A phenylalanine on the helix at the end of the target's chain is the most distinctive residue of this site, which also takes in several neighbouring strands. The target is 8-oxo-dGTP diphosphatase from Imperialibacter, and the binder is a nanobody, numbered sequentially along its chain. Every structure and outcome here comes from computation, not from measured affinity.

Target sequence: MLSVVCAIIISGSKILVTKRPAHKKEGLKWEFPGGKVEPGETEQEALTREIREELSIEVSPTEKIGTVSIEVPRIDLTAWNCRWISGDVHLTEHLAFDWVDFNNMEALELSRADVLLIPQIKSYIEDFVS

Starting nanobody: QVQLQESGGGLVQPGGSLRLSCAASGSIGRIYKMGWYRQTPGNQRELVATIRNNGRIKYADSLKGRFTISRENAENTVYLQMNSLKPEDTAIYYCKYIILLENGGLVPYWGQGTQVTVSS

Backbone model:
């Protein structure tokens, strides 16, 4: 079982998404940026590290949004609201980034596990901003 | 940084009333929304009530007419008046503020929680 975390970075009604490299599994699909939790790390530590490595920005995870699981291979993906503290986005591995309205996430070709998060993210953001 | 402190919880008999308050201190800035949530063991936190900076108020449907949220902007304080309390209202009550940063970001802060117990 893999524990994976992803960052939900919110600006107005929009969420930051990143596009996977073509050569990776589910390449060219969009995803919420993040990565695996390493031994000895908390989810928040892993997320701060992954976002720094992938986007060159500093974030602070503020609260957990929700978790989804897929079974083959077994992966638990947990989304966190992350506050942007500092820095400018400079991608190190992803092909692109974009800001997408949370109401339009279904139109985006997201990776399989990220698609499962959409209902929880929409509900969270609706509560958060309304 | 923002610190939230709840008060007003405690033990009350059925039919009684409690008033919860939540004061914010620190580098508060602009408050976007304030609210109350509650949690029983083994369950997710559930909405009780929220109040927006524009005055919009929202209540959980199950609590209609018994609970009233209000705010004191000068003191950065939100209140929850709970009337006609029932044993099923027993929970930890959390306040939550959402702060609007100068860069436009919204940041949630949670209080530590205050226990409300309605004894039969």
């Amino acid at each position: 079982m893999l524990s994976v975390v992803c960052a939900i970075i919110i600006s107005g009604s929009k969420i930051l998404v990143t596009k996977r490299p073509a050569h990776k599994k589910e390449g060219l699909k969009w995803e919420f940026p993040g990565g695996k939790v390493e031994p000895g790390e908390t989810e928040q530590e892993a997320l701060t590290r992954e976002i720094r490595e992938e986007l060159s920005i500093e974030v602070s995870p503020t609260e957990k949004i929700g978790t989804v699981s897929i079974e083959v291979p077994r992966i638990d993906l947990t989304a966190w609201n992350c506050r942007w503290i500092s820095g400018d986005v400079h991608l190190t591995e992803h092909l692109a980034f974009d800001w997408v309205d949370f109401n339009n996430m279904e139109a985006l070709e997201l990776s399989r596990a990220d698609v499962l998060l959409i209902p929880q993210i929409k509900s969270y953001i609706e509560d958060f901003v309304s | 940084q923002v610190q939230l402190q709840e008060s007003g919880g405690g033990l009350v008999q059925p039919g009684g009333s409690l008033r919860l308050s939540c004061a914010a201190s620190g580098s508060i800035g602009r408050i976007y929304k304030m609210g109350w949530y509650r949690q029983t063991p083994g369950n997710q936190r559930e909405l009780v009530a929220t109040i927006r900076n524009n005055g919009r108020i929202k209540y959980a449907d199950s609590l209609k007419g018994r609970f009233t949220i209000s705010r004191e902007n000068a003191e950065n304080t939100v209140y929850l008046q709970m009337n006609s309390l029932k044993p099923e209202d027993t929970a930890i009550y959390y306040c939550k503020y959402i702060i609007l940063l100068e860069n436009g970001g919204l940041v949630p802060y949670w209080g530590q929680g205050t226990q409300v117990t309605v004894s039969s």

At the outset, the nanobody's CDR3 lies against the target's phenylalanine, F128, and strand residues T62, E63 and R83. CDR1 and CDR2 meet the target's tail, D127 to S130. Each mutant is compared with the working design, the best so far.

## Mutant 1: E102P and V107L

Both mutations fall in CDR3, where E102 has no steady contact and V107 rests against the target's R83. The pair is predicted to weaken binding. No reliable pose emerges. Proline may constrain the loop or leucine may fit poorly, but their effects cannot be separated.

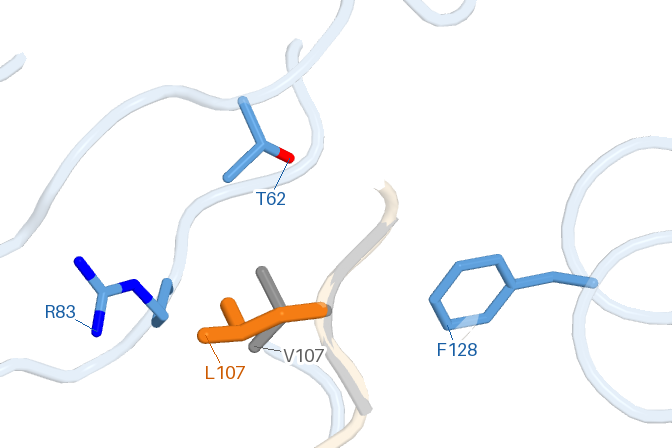
V107L, laid onto the earlier pose, near target T62, R83 and F128, with the old side chain gray, the new one orange and the target's residues blue. Throughout, dashed lines are the polar contacts of just the one model drawn; a bond that most other predictions lack is treated as absent in the text.

## Mutant 2: G104K

G104, in CDR3, has no lasting contact with the target. Lysine here is expected to reduce affinity. The model cannot place this mutant confidently, so contacts offer no explanation.

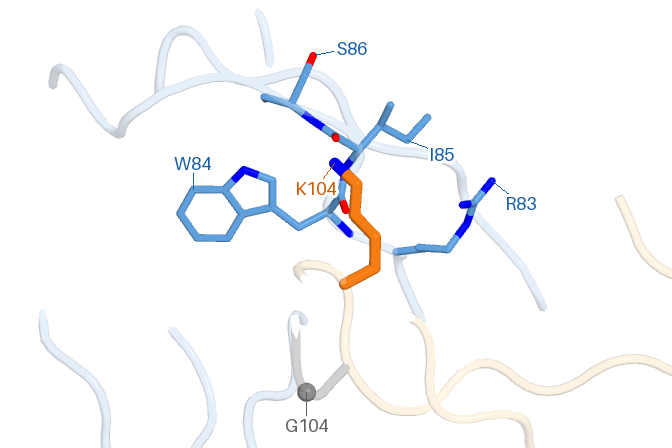
G104K, laid onto the earlier pose, near target R83, W84, I85 and S86.

## Mutant 3: P108L

CDR3's P108 nestles against the target's T62, E63 and F128. Leucine is predicted to diminish binding sharply. The pose becomes uncertain, perhaps because proline's compact ring both fits this spot and holds the loop in shape.

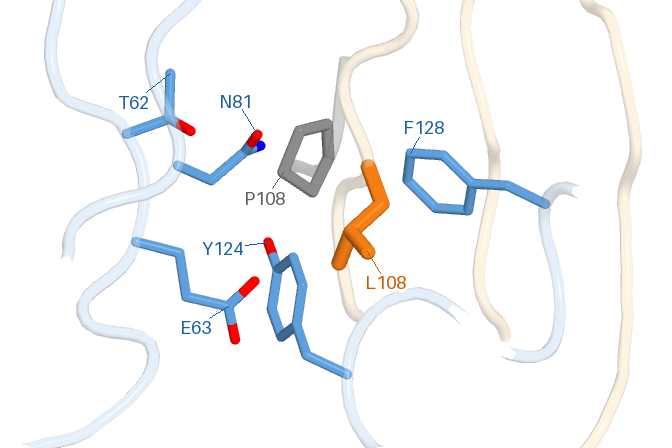
P108L beside target T62, E63, N81, Y124 and F128.

## Mutant 4: K33M

K33, in CDR1, hydrogen-bonds to the backbone of the target's D127. The methionine mutant is expected to be a much weaker binder. It has no convincing pose. Methionine has similar reach but lacks the charged amine, which probably anchors CDR1 at the helix end.

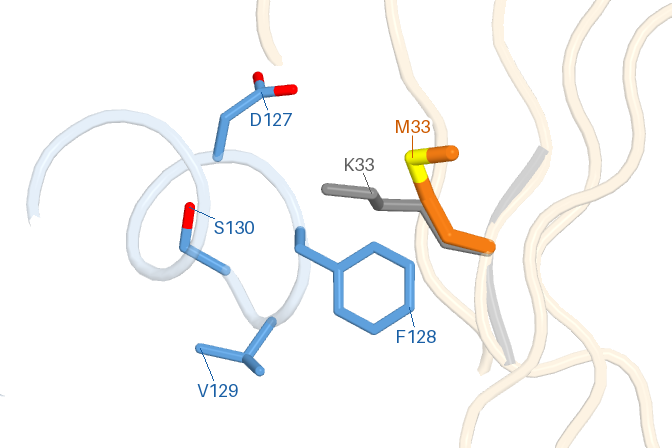
K33M, laid onto the earlier pose, near target D127 to S130.

## Mutant 5: K33F

An aromatic ring now replaces the lysine that bonds to the target's D127 backbone. This is predicted to weaken binding. Placement is again unreliable, consistent with a need for a hydrogen-bond donor.

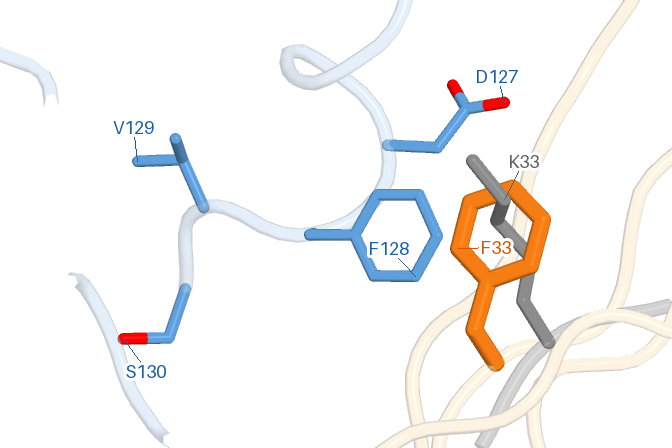
K33F beside target D127 to S130.

## Mutant 6: K33N

Asparagine offers a polar substitute for the same lysine and its bond to the target's D127. It is expected to reduce affinity greatly. No dependable pose results. Asparagine can donate hydrogen bonds but is short and neutral, so reach and charge probably matter too.

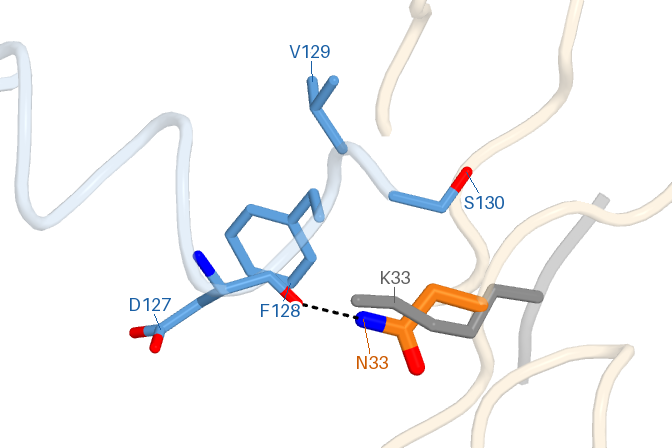
K33N beside target D127 to S130.

## Mutant 7: G105N

G105, in CDR3, makes no steady contact. Asparagine is predicted to strengthen binding greatly, and this mutant becomes the working design.

N105 hydrogen-bonds to the backbones of the target's I10 and W84 and lies against W84. The binder's N103 also bonds to the W84 backbone, while its L106 packs against I10 and pairs with it backbone to backbone. An amide can both donate and accept hydrogen bonds, which likely lets it bridge the strands and settle the surrounding loop.

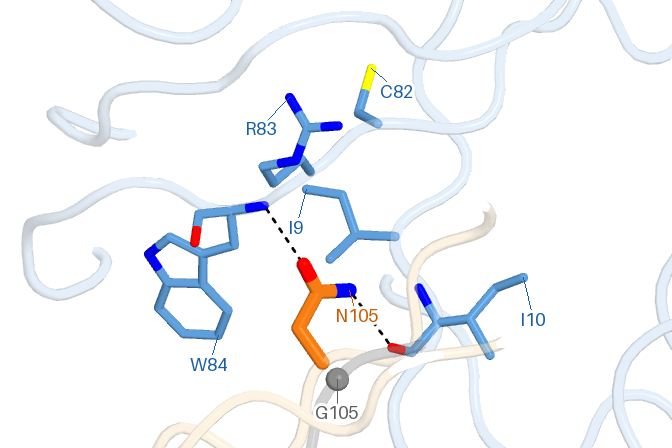
G105N beside target I9, I10, C82, R83 and W84.

## Mutant 8: Y32H

CDR1's Y32 leans on the target's V129 and hydrogen-bonds to its backbone. Histidine is predicted to diminish binding. H32 bonds to the target's F128 backbone instead, and the binder's K33 loses its own bond there. The smaller ring probably cannot cover V129 as tyrosine does.

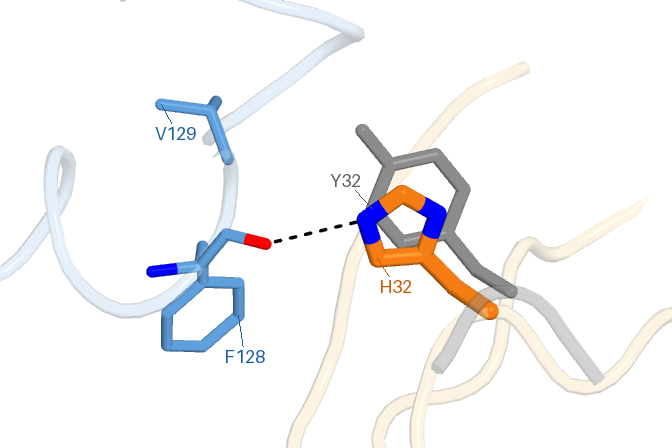
Y32H beside target F128 and V129.

## Mutant 9: L106F and Y109S

In CDR3, L106 pairs with the backbone of the target's I10 and touches I10, G12 and F128, while Y109 grazes R83. The double mutant is expected to be a weaker binder.

F106 keeps those contacts and adds the target's V129, but S109 makes no steady contact. The binder's K33 and Y37 lose hydrogen bonds to the target's F128 and D127, respectively. Extra bulk may displace the helix contacts, though either mutation could be responsible.

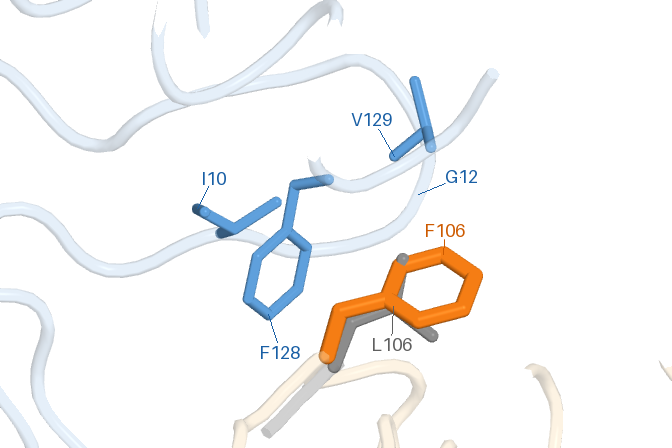
L106F beside target I10, G12, F128 and V129.

## Mutant 10: R52N and K96N

CDR2's R52 hydrogen-bonds to the target's V129 backbone, and CDR3's K96 brushes E63, D127 and F128. Together the mutations are predicted to weaken binding severely. The pose is no longer trustworthy. Removing positive charge near an acidic patch is a plausible cause, but neither mutation is tested alone.

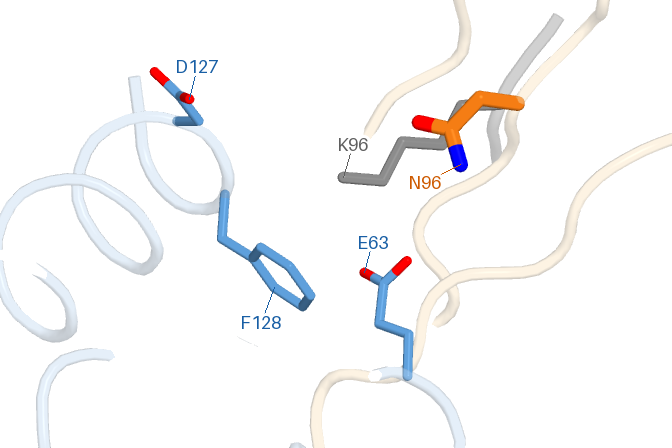
K96N beside target E63, D127 and F128.

## Mutant 11: L100T

L100, in CDR3, has no persistent contact. Threonine is expected to enhance affinity, and it joins the working design. T100 also stays clear of the target, although the binder's N103 now packs against the target's W84. The benefit may come indirectly, through the loop's shape.

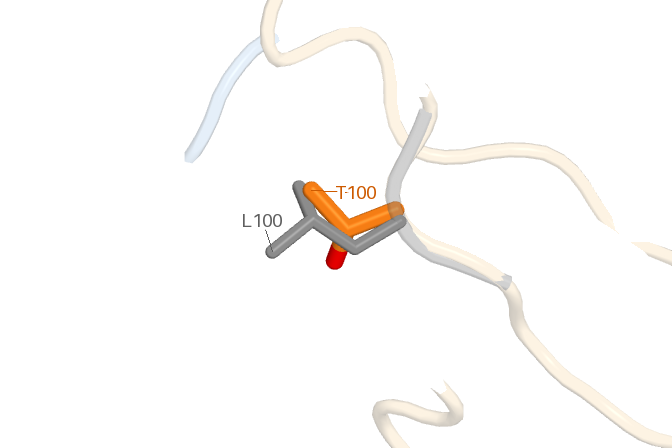
L100T, with no target residue close enough to draw.

## Mutant 12: G104K

This mutation returns in a changed loop, where G104's backbone hydrogen-bonds to the target's S11. Predicted binding is essentially unchanged, and the working design keeps glycine. K104 only skims the target's I10, S11 and G12. Its earlier predicted cost does not recur, suggesting that the effect depends on the surrounding loop.

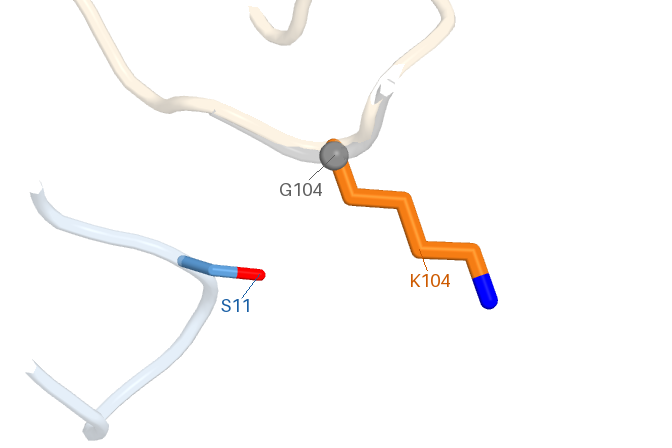
G104K beside target S11.

## Mutant 13: P108R

Arginine replaces the proline seated against the target's T62, E63 and F128. The mutation is expected to reduce affinity.

R108 forms salt bridges with the target's E63 and D127 and still touches F128. The binder's K33, Y37 and K96 find new bonds to the tail's backbone, but Y32 lets go of the target's V129 and K33 loses the D127 backbone. Complementary charge apparently cannot make up for proline's fit.

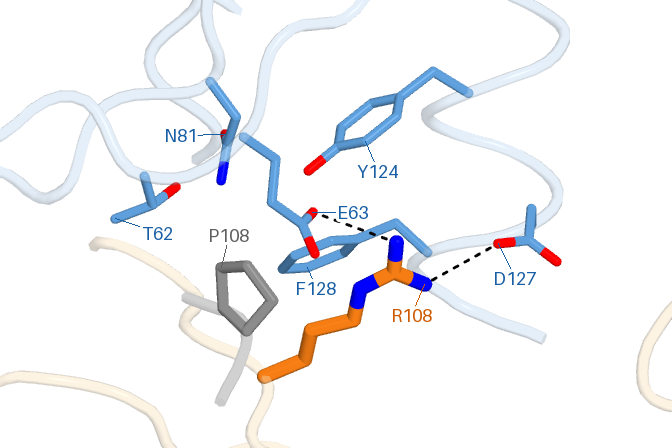
P108R beside target T62, E63, N81, Y124, D127 and F128.

## Mutant 14: N54D and I98N

CDR2's N54 has no steady contact, while CDR3's I98 packs against the target's F128. The combination is predicted to boost binding, and both mutations enter the working design.

D54 remains out of contact, whereas N98 keeps the packing and adds a hydrogen bond to the F128 backbone. The binder's K33 trades its bond to the target's F128 for one to the S130 backbone and a salt bridge with D127. Its G104 pairs with the target's G12, while its Y32 and Y37 lose hydrogen bonds. The reorganized polar network may explain the gain, but neither mutation is isolated.

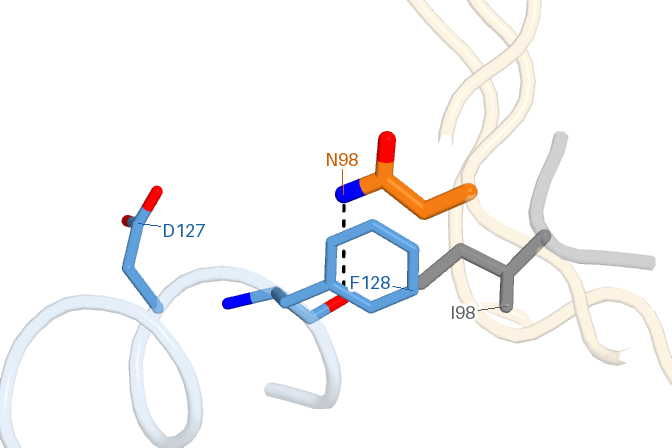
I98N beside target D127 and F128.

## Mutant 15: N98T

N98 both touches the target's F128 and bonds to its backbone. With threonine, the nanobody is expected to be a weaker binder.

T98 retains only the packing. The binder's Y32, K33 and R52 regain bonds to the tail's backbone, but K33 loses its S130 bond, and the salt bridges from K33 and K96 to the target's D127 and E63 disappear. This suggests that asparagine's amide supports the wider network.

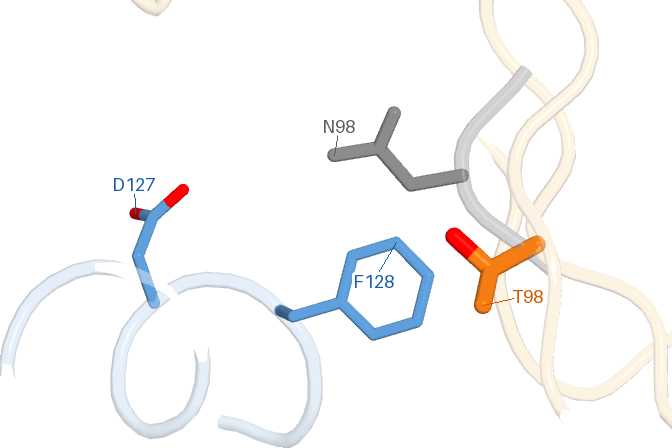
N98T beside target D127 and F128.

## Mutant 16: N105W

N105 links the backbones of the target's I10 and W84. Tryptophan is predicted to diminish binding markedly. W105 spreads over the target's I9, I10, S11, W84 and W99, but the linking bonds vanish, as does a backbone bond from the binder's P108 to the target's R83. Broad packing seems a poor substitute for well-placed hydrogen bonds.

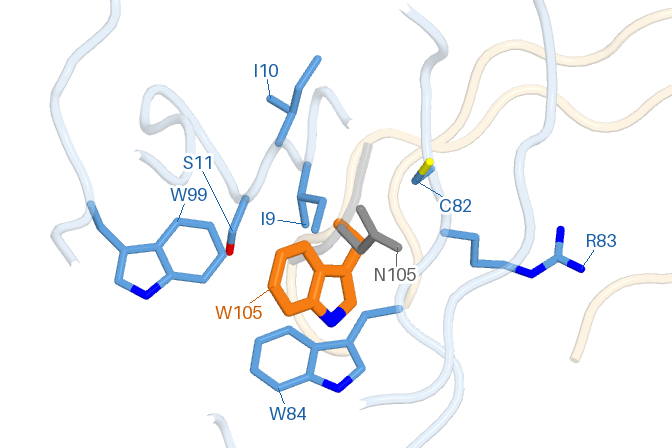
N105W beside target I9, I10, S11, C82, R83, W84 and W99.

## Mutant 17: P108V

P108 now bonds through its backbone to the target's R83, besides touching T62, E63 and F128. Valine is expected to reduce affinity substantially. V108 keeps E63 and F128 but loses T62 and the R83 bond. Since valine is close to proline in size, the ring's shape and backbone restraint are probably what count.

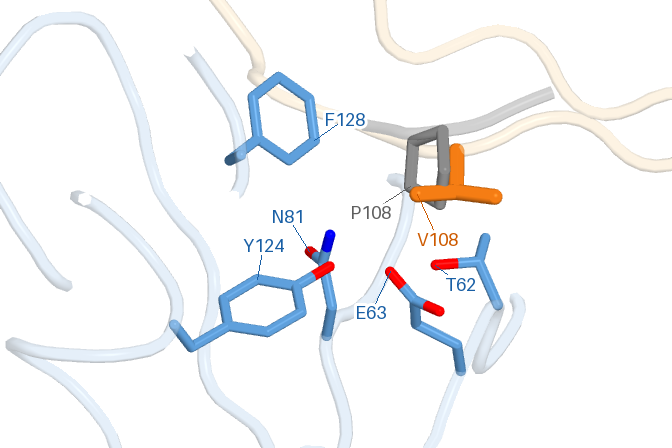
P108V beside target T62, E63, N81, Y124 and F128.

## Mutant 18: P108E

Glutamate takes the place of the same proline, which contacts the target's T62, E63, R83 and F128. A large drop in binding is predicted. E108 hydrogen-bonds to the target's N81 and Y124 but sits close to the like-charged E63, and the binder's K33 loses its salt bridge with D127. Repulsion likely compounds the loss of the ring.

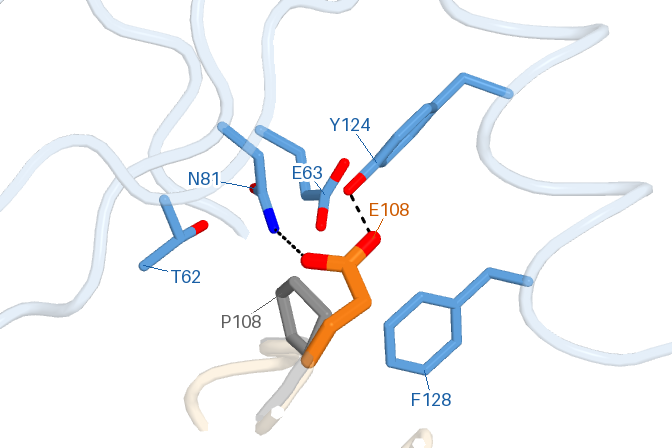
P108E beside target T62, E63, N81, Y124 and F128.

## The resulting design

The best design is mutant 14, which carries N54D, I98N, L100T and G105N. Its interface is modelled with confidence, and it is expected to be a much stronger binder than the starting nanobody.

Final sequence: QVQLQESGGGLVQPGGSLRLSCAASGSIGRIYKMGWYRQTPGNQRELVATIRNDGRIKYADSLKGRFTISRENAENTVYLQMNSLKPEDTAIYYCKYNITLENGNLVPYWGQGTQVTVSS

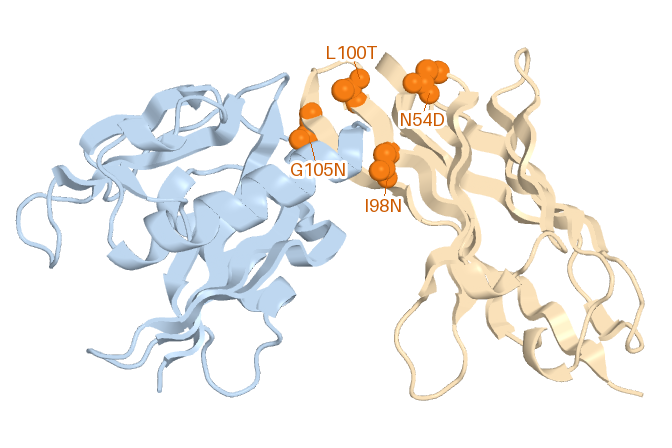
The final complex, with the target pale blue, the binder pale orange and side chains that differ from the start as orange spheres.

The predictions favor a binder that satisfies the target's exposed backbone while packing around F128. Asparagine at binder position 105 bridges the target's I10 and W84, and asparagine at 98 bonds to F128. Proline at 108 fits against the target's T62, E63 and F128, with L106 covering I10 and V107 and Y109 lying along R83. Long, positive side chains suit the acidic residues: the binder's K33 meets D127 and its K96 meets E63. Tyrosine at 32 covers the target's V129, and threonine is preferred to leucine at 100 despite making no steady contact.

The predictions disfavor replacing P108, particularly with an acid beside the target's E63, removing the amine at 33, or putting a bulky aromatic at 105. New contacts appear to help little when they displace the backbone bonds and close packing already in place.